Nanobody substitutions against a DUF2442 domain-containing protein

A tyrosine on a helix anchors the site where this nanobody meets its target, a DUF2442 domain-containing protein from a candidate division KSB1 bacterium.

Target: MPHYIKDVTPLEKFCLKVAFRNGEIRVFDVMPYLNGPIFEPLHDPKYFSLVAVDDISGSIFWPNGADFCPDFVYSLPDVSIKEAATVKMATELV

Starting nanobody: QVQLVESGGGLVQVGGSLRLSCVVSGSIISDILMGWYRQAPGKRREMVADILDSGGTFYAGSVKGRFTISRDNAKKTSYLQMNNVKPEDTGVYYCRLIDIRRYWGQGTQVTVSS

Structure prediction before any mutation:
């Protein structure tokens, strides 16, 4: 079953909060996967923050065309158990 | 209303130079990223260059070393200096702006001839 993405929110330390069309919400650390020339700009946090969802493919992408397909994202470790507590604390402080 | 107006397109000889300009008019909150993208007939629109409000620049491999993006924040303008142009640089060049929303210009034609 494809795990199409409905919404994405960039977080600190190259994490993404991802809402899937199936209703699940997870947090992923994508830093380890920002490799190769197309992903080089994403190491700049401001560029990273420009992530968007492609409503047709259900993937996430950045302005230069770097992308992750939704099933790849879904396969990553969900850090939300520990990361959600950290992210919630950081969000509430701002 | 926010508008992006490209200018500077036209006919240029192989090996020549051309400078594109994009002027932003209207109310924007932040111009985090300005960029230039291009589309050749029958191909997808591809990134050519991006520049962040912090001054960081990013280029497609096919134009690196030949094209330079810059911006003048006071004039709300981005520039694409195209040097040593090649036939594969032919296409419609679109200005792009990202603040809270994403904006595109109408495009300006660049045609490289021998």
């Amino acid at each position: 079953m494809p795990h199409y993405i409905k919404d994405v929110t960039p977080l600190e330390k190259f994490c993404l909060k991802v809402a899937f069309r199936n209703g699940e919400i997870r947090v992923f650390d994508v830093m380890p996967y920002l490799n190769g020339p197309i992903f080089e700009p994403l190491h700049d946090p401001k560029y990273f923050s420009l992530v968007a969802v492609d409503d047709i493919s259900g993937s996430i992408f950045w302005p230069n065309g770097a992308d992750f397909c939704p099933d790849f994202v879904y396969s990553l470790p969900d850090v939300s158990i520990k990361e959600a507590a950290t992210v919630k604390m950081a969000t509430e402080l701002v | 209303q926010v508008q992006l107006v490209e200018s500077g397109g036209g006919l240029v000889q192989v090996g020549g130079s051309l400078r594109l300009s994009c002027v932003v008019s209207g109310s924007i909150i932040s111009d985090i990223l300005m960029g230039w993208y291009r589309q050749a007939p029958g191909k997808r629109r591809e990134m050519v260059a991006d520049i962040l409000d912090s001054g960081g620049t990013f280029y497609a491999g096919s134009v690196k070393g030949r094209f330079t993006i810059s911006r003048d924040n006071a004039k709300k303008t981005s520039y694409l200096q195209m040097n040593n142009v090649k036939p594969e640089d032919t296409g419609v060049y679109y200005c792009r702006l990202i603040d809270i929303r994403r904006y595109w210009g109408q495009g300006t034609q660049v045609t490289v001839s021998s």

That tyrosine, Y47, is contacted by nanobody L33, D50 and F58 (numbering is sequential along each chain). Nearby, nanobody I32 and I98 rest on target L50, while framework Y37 and M47 cover target P63 and N64. All structures and binding effects here are computed, not measured. Each mutant is compared with its parent, the best design so far.

With L52→W in CDR2, predicted affinity falls. The leucine only grazes target D44, K46 and Y47, and the tryptophan mutant cannot be placed confidently. An indole may be too bulky here, and L52 stays.

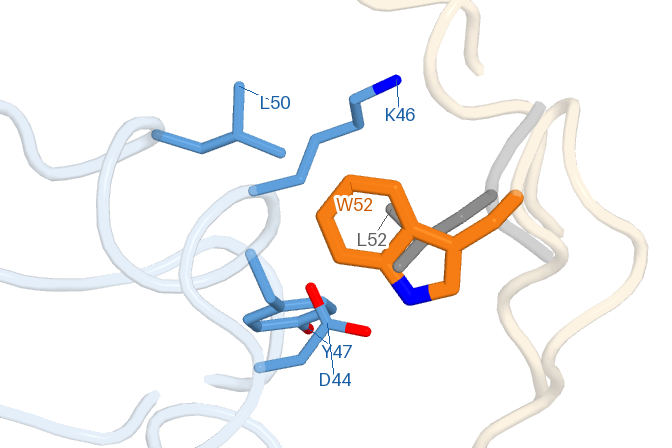
L52→W laid onto the parent's pose, with the old side chain gray, the new one orange and target D44, K46, Y47 and L50 blue. Here and below, any dashes link polar atoms that lie close in one sampled model; the description keeps to bonds found in a majority of the models.

I98→V in CDR3 is predicted to be neutral. Isoleucine lies against target L50 and P63. Valine keeps the branched, hydrophobic character, but the mutant's pose is too uncertain to say whether it keeps those contacts. The parent stands.

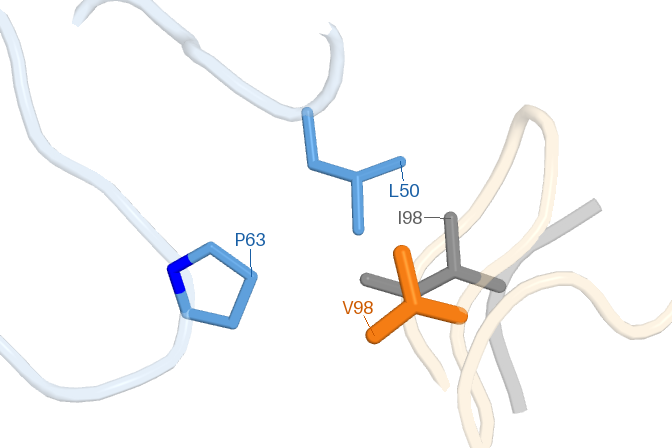
I98→V beside target L50 and P63.

R101→G, also in CDR3, comes out ahead in the prediction and becomes the parent. Neither residue makes a lasting target contact, so the contacts do not explain the gain. Glycine might let the loop settle differently.

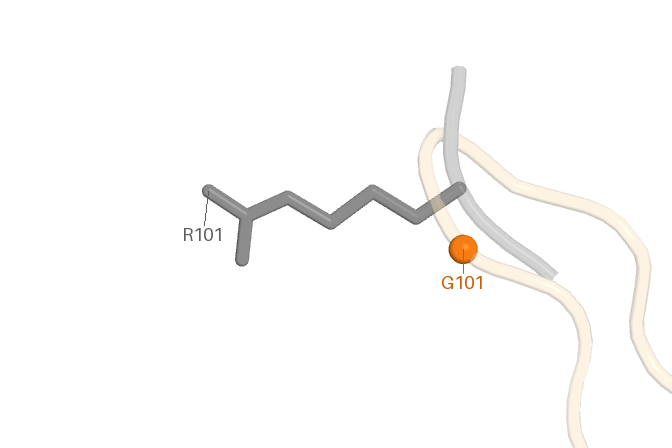
R101→G, with no target residue close enough to draw.

Next door, I100→E is computed to be favorable and is carried forward. A hydrophobic side chain becomes an acidic one, but neither steadily engages the target, leaving the cause unclear.

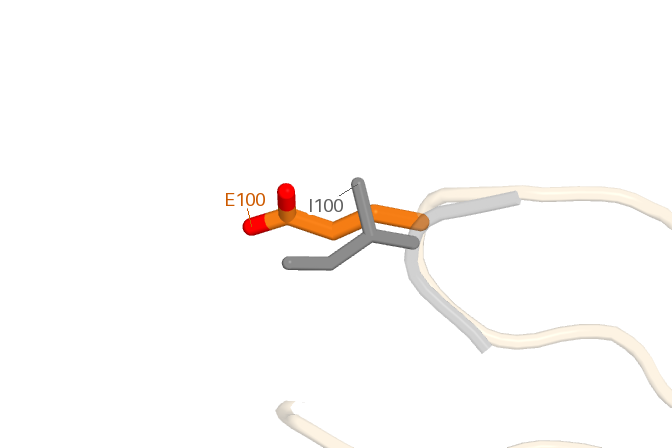
I100→E, with no target residue in range.

Predicted affinity rises with S54→T and G56→S in CDR2, and both are kept. Position 54 has no stable contact before or after, while the new S56 brushes target D44. A hydroxyl suits a neighboring carboxylate, though neither substitution can be credited separately.

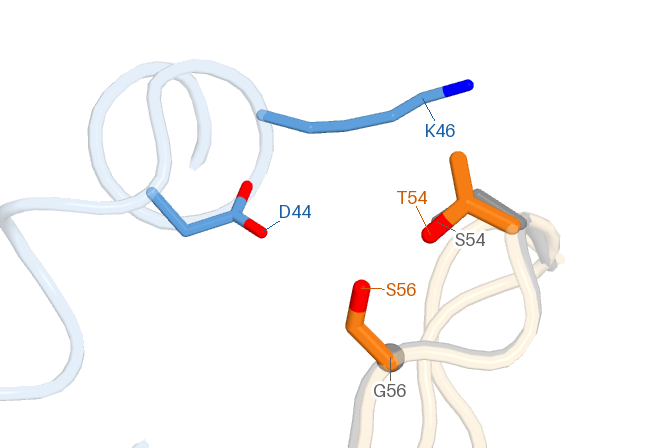
S54→T and G56→S near target D44 and K46.

Combining I98→L and R102→Y in CDR3 is predicted to be strongly deleterious. In this parent, I98 sits against target P63 and R102 hydrogen-bonds to the backbone of target L50. The mutant has no reliable pose, and either the shifted branching or the missing guanidinium could be responsible.

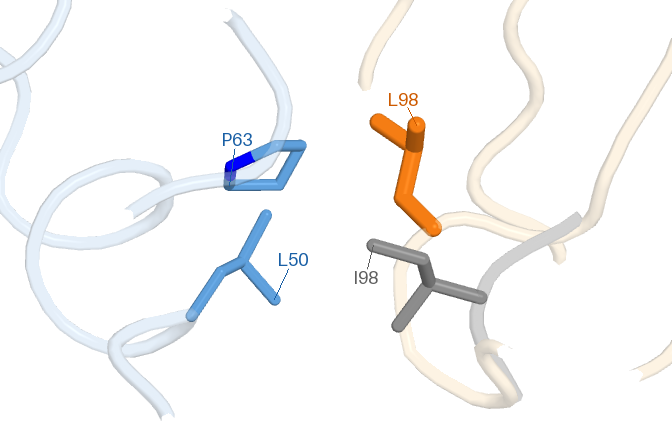
I98→L beside target L50 and P63.

D50→Y in CDR2 with R102→L comes out far behind in the prediction. Nanobody D50 normally touches and hydrogen-bonds to target Y47. A second phenol might crowd that tyrosine, and leucine's side chain cannot donate arginine's hydrogen bond, but there is no trustworthy pose to check either idea.

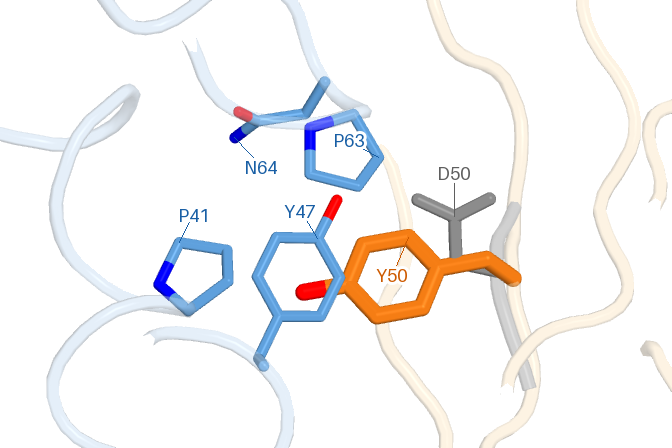
D50→Y on the parent's pose, with target P41, Y47, P63 and N64.

With R102→V alone, predicted affinity falls sharply. The hydrogen bond to the target L50 backbone disappears, and the short valine supplies no contact in its place. Nanobody Y37 also loses its packing against target P63, suggesting that the disturbance reaches the framework.

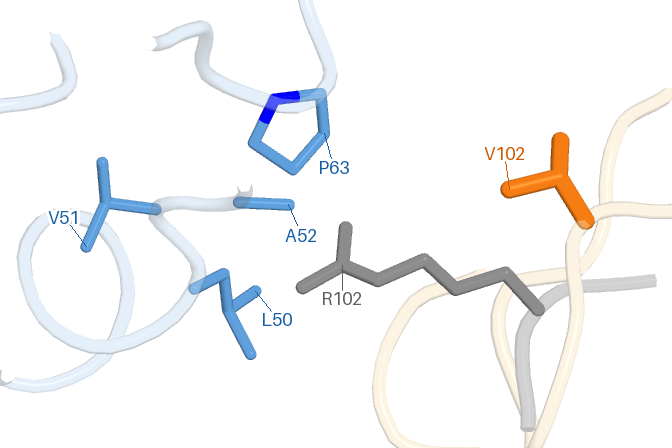
R102→V with target L50, V51, A52 and P63.

R102→M is computed to be unfavorable. Methionine is long and flexible like arginine but lacks its hydrogen-bond donors, and it finds no steady partner. The bond to target L50 goes, as does the packing of nanobody Y37 against target P63 and N64. R102 is retained.

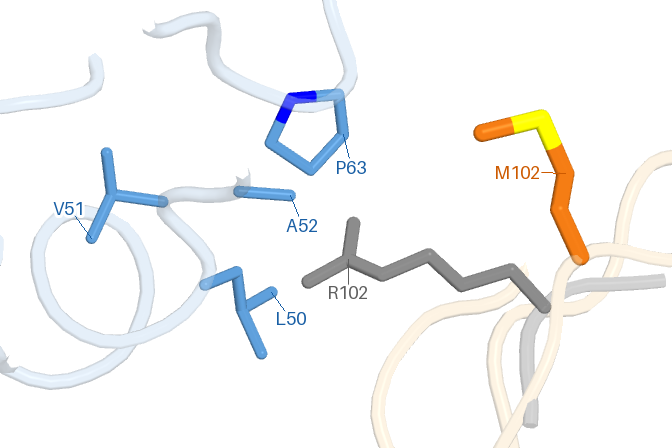
R102→M with target L50, V51, A52 and P63.

I32→W in CDR1 plus D53→R in CDR2 lowers predicted affinity greatly. Both parent residues engage target K46: I32 leans on it and on target L50, while D53 forms a salt bridge. The mutant's placement is uncertain. Arginine would set like charges together, and tryptophan's bulk may also interfere.

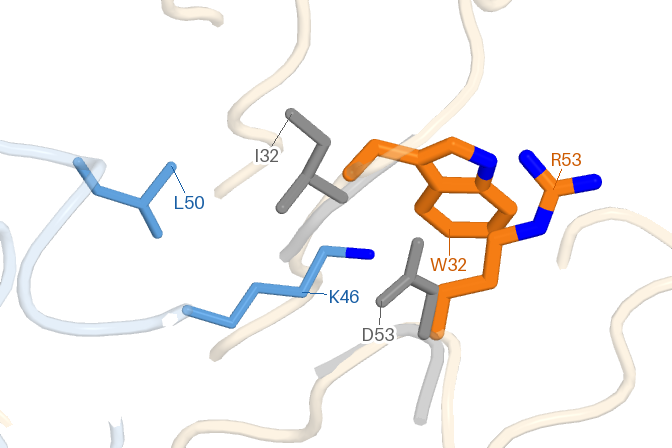
I32→W and D53→R on the parent's pose, with target K46 and L50.

F58→H in CDR2 is predicted to be highly deleterious. Phenylalanine spans target P41, D44 and Y47, whereas histidine keeps only P41 and Y47. Nanobody Y37 also stops packing against target P63 and N64, and nanobody R96 loses a hydrogen bond to the P63 backbone. The smaller, more polar ring seems to seat the whole nanobody less well.

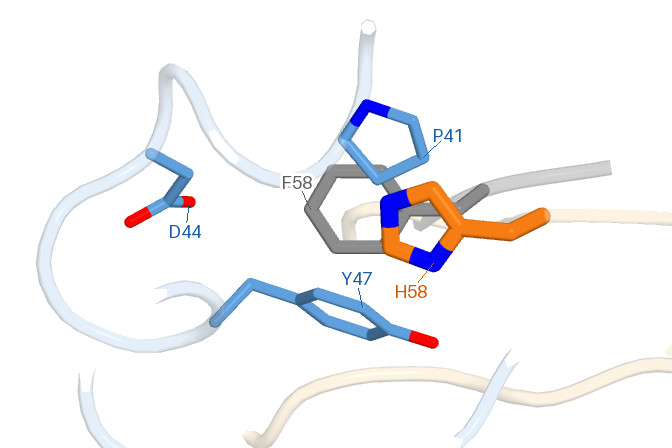
F58→H against target P41, D44 and Y47.

Together, D53→Y and F58→L come out far behind in the prediction. One removes the charge that pairs with target K46, and the other removes the flat ring covering target P41, D44 and Y47. No dependable pose emerges, and their effects cannot be separated.

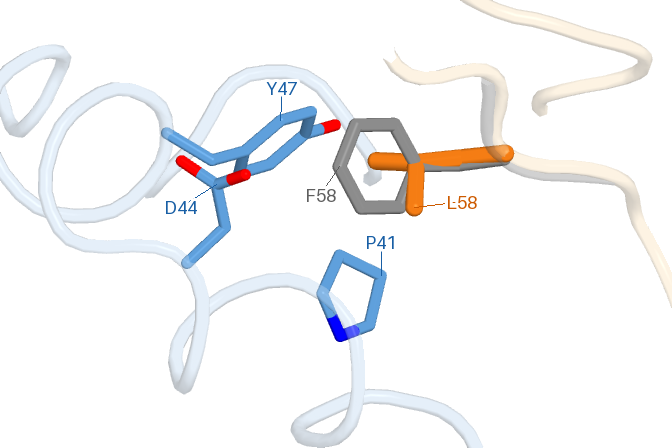
F58→L on the parent's pose, with target P41, D44 and Y47.

L52→F with the reversion S56→G is computed to be very unfavorable. L52 by now rests on target K46 and Y47, and phenylalanine also reaches target L50. However, nanobody I32 loses L50, nanobody L33 loses Y47, and glycine gives up the light touch on target D44. The ring may gain its contact by displacing its neighbors, though the reversion could matter too.

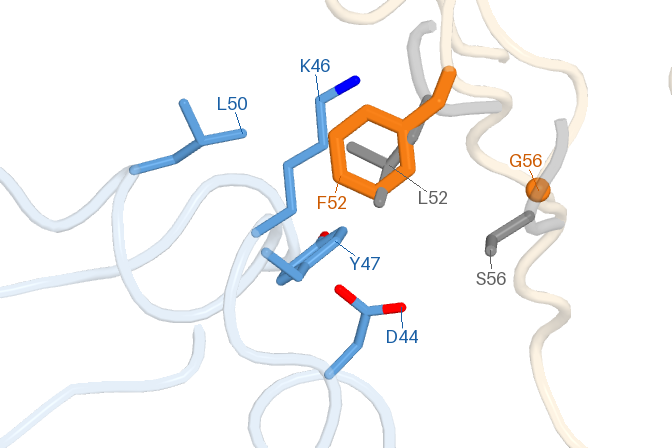
L52→F and S56→G with target D44, K46, Y47 and L50.

S30→N with D31→M in CDR1 is predicted to be beneficial, and this mutant becomes the parent. Neither position holds a steady target contact before or after, and nanobody R96 even loses its hydrogen bond to target P63. The pair removes a negative charge beside nanobody I32, but the contacts do not account for the gain.

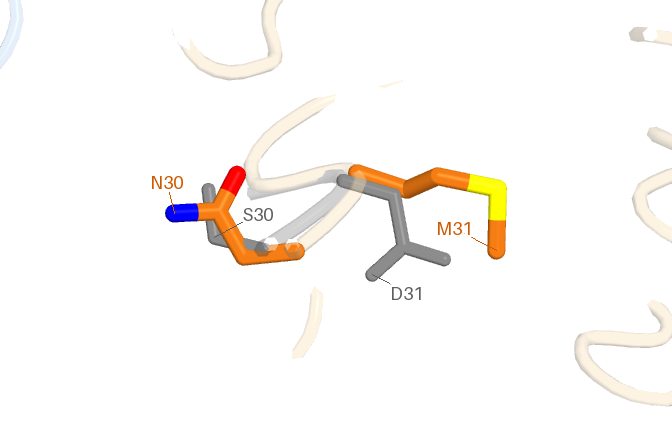
S30→N and D31→M, with no target residue near enough to show.

For F58→H with I98→N, predicted affinity falls steeply. Histidine again loses target D44, and asparagine only skims target L50 where isoleucine covered L50 and P63. Nanobody I32 gains target K46, but nanobody Y37 loses its packing and R102 its hydrogen bond. Both substitutions put polar groups where nonpolar ones packed, a plausible source of the loss.

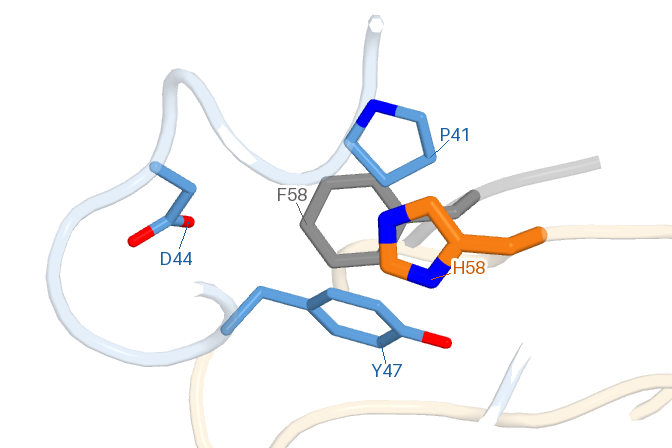
F58→H beside target P41, D44 and Y47.

The CDR2 pair L52→R and F58→W is predicted to be severely deleterious. Both parent residues flank target Y47, and the mutant cannot be positioned reliably. Arginine might repel target K46, while tryptophan may overfill the space beside target P41.

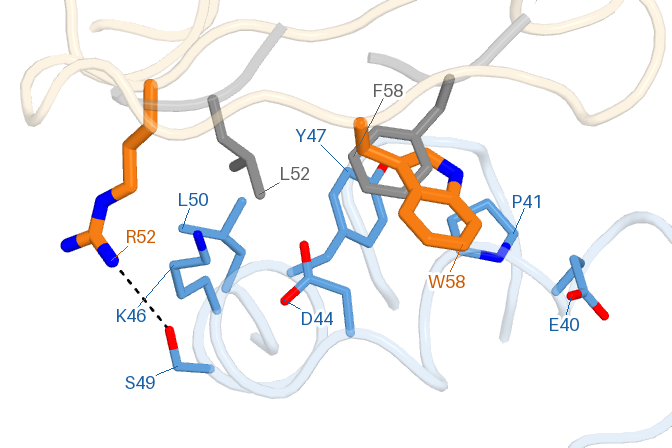
L52→R and F58→W on the parent's pose, with target residues including P41, D44, K46 and Y47.

D50→N with R102→S comes out far behind in the prediction. Asparagine preserves both the hydrogen bond and the packing with target Y47. Serine loses the bond to target L50, and nanobody Y37 slips off target N64. This points toward position 102, although a cost from neutralizing D50 cannot be excluded.

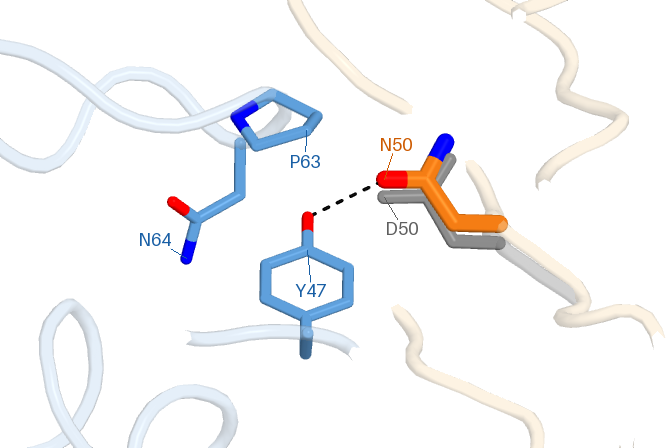
D50→N with target Y47, P63 and N64.

Pairing L52→F with I98→L brings a large fall in predicted affinity. In the parent, L52 meets target K46 and Y47, and I98 meets target L50 and P63; the mutant has no credible pose. Both positions remain hydrophobic, so size or shape probably matters at one or both.

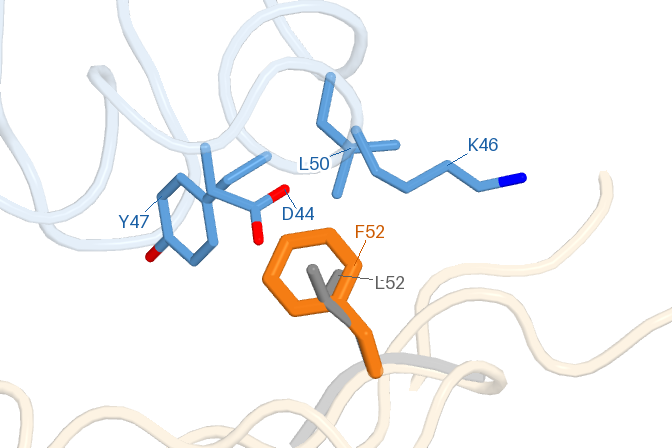
L52→F on the parent's pose, with target D44, K46, Y47 and L50.

R102→W leaves predicted affinity about unchanged. The bond to the target L50 backbone is gone, but the indole lies against target A52, F61, W62 and P63. Nanobody R96 regains its bond to target P63, while nanobody I98 loses target L50. The new contacts appear to offset the lost ones, and the parent is kept.

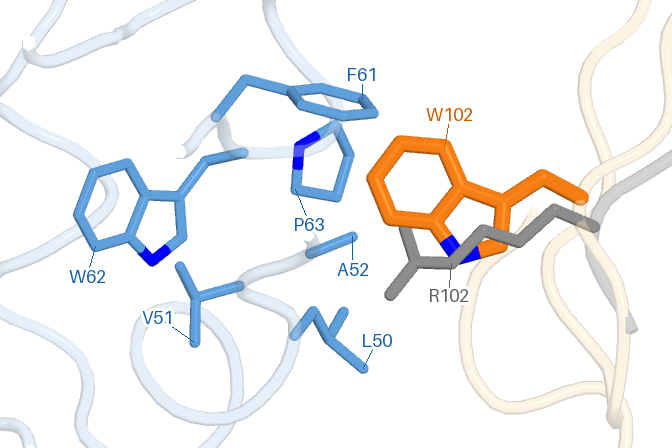
R102→W with target L50, V51, A52, F61, W62 and P63.

The best design overall carries S30→N, D31→M, S54→T, G56→S, I100→E and R101→G. It comes out far ahead of the start in the prediction, with a confidently modelled interface in which its S56 hydrogen-bonds to target D44.

Final nanobody: QVQLVESGGGLVQVGGSLRLSCVVSGSIINMILMGWYRQAPGKRREMVADILDTGSTFYAGSVKGRFTISRDNAKKTSYLQMNNVKPEDTGVYYCRLIDEGRYWGQGTQVTVSS

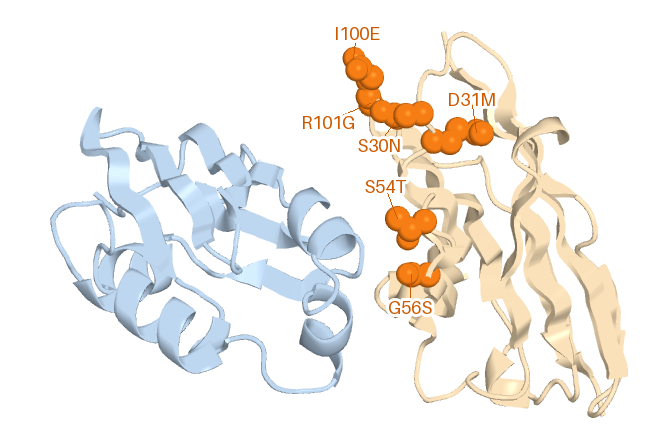
The final complex, with the target pale blue, the nanobody pale orange and side chains that differ from the start as orange spheres.

Against this target, the predictions favor a binder that closely surrounds Y47, using phenylalanine at 58, leucines at 33 and 52, and a compact hydrogen-bonding residue at 50. Binder D53 supplies an acid for target K46, and S56 a hydroxyl for target D44. Binder I32 and I98 give target L50 aliphatic partners, while framework Y37 and M47 cover the target's P63–N64 loop. Position 102 needs a side chain that reaches the target, either arginine bonding to the backbone or tryptophan packing nearby.

The predictions disfavor histidine at 58, valine or methionine at 102, and bulkier residues at 52. A positive charge facing target K46 also looks risky, though it appears only in double mutants. The predicted gains come from loop positions that initially have no steady target contact, so the favored approach is to preserve the core and vary its edges.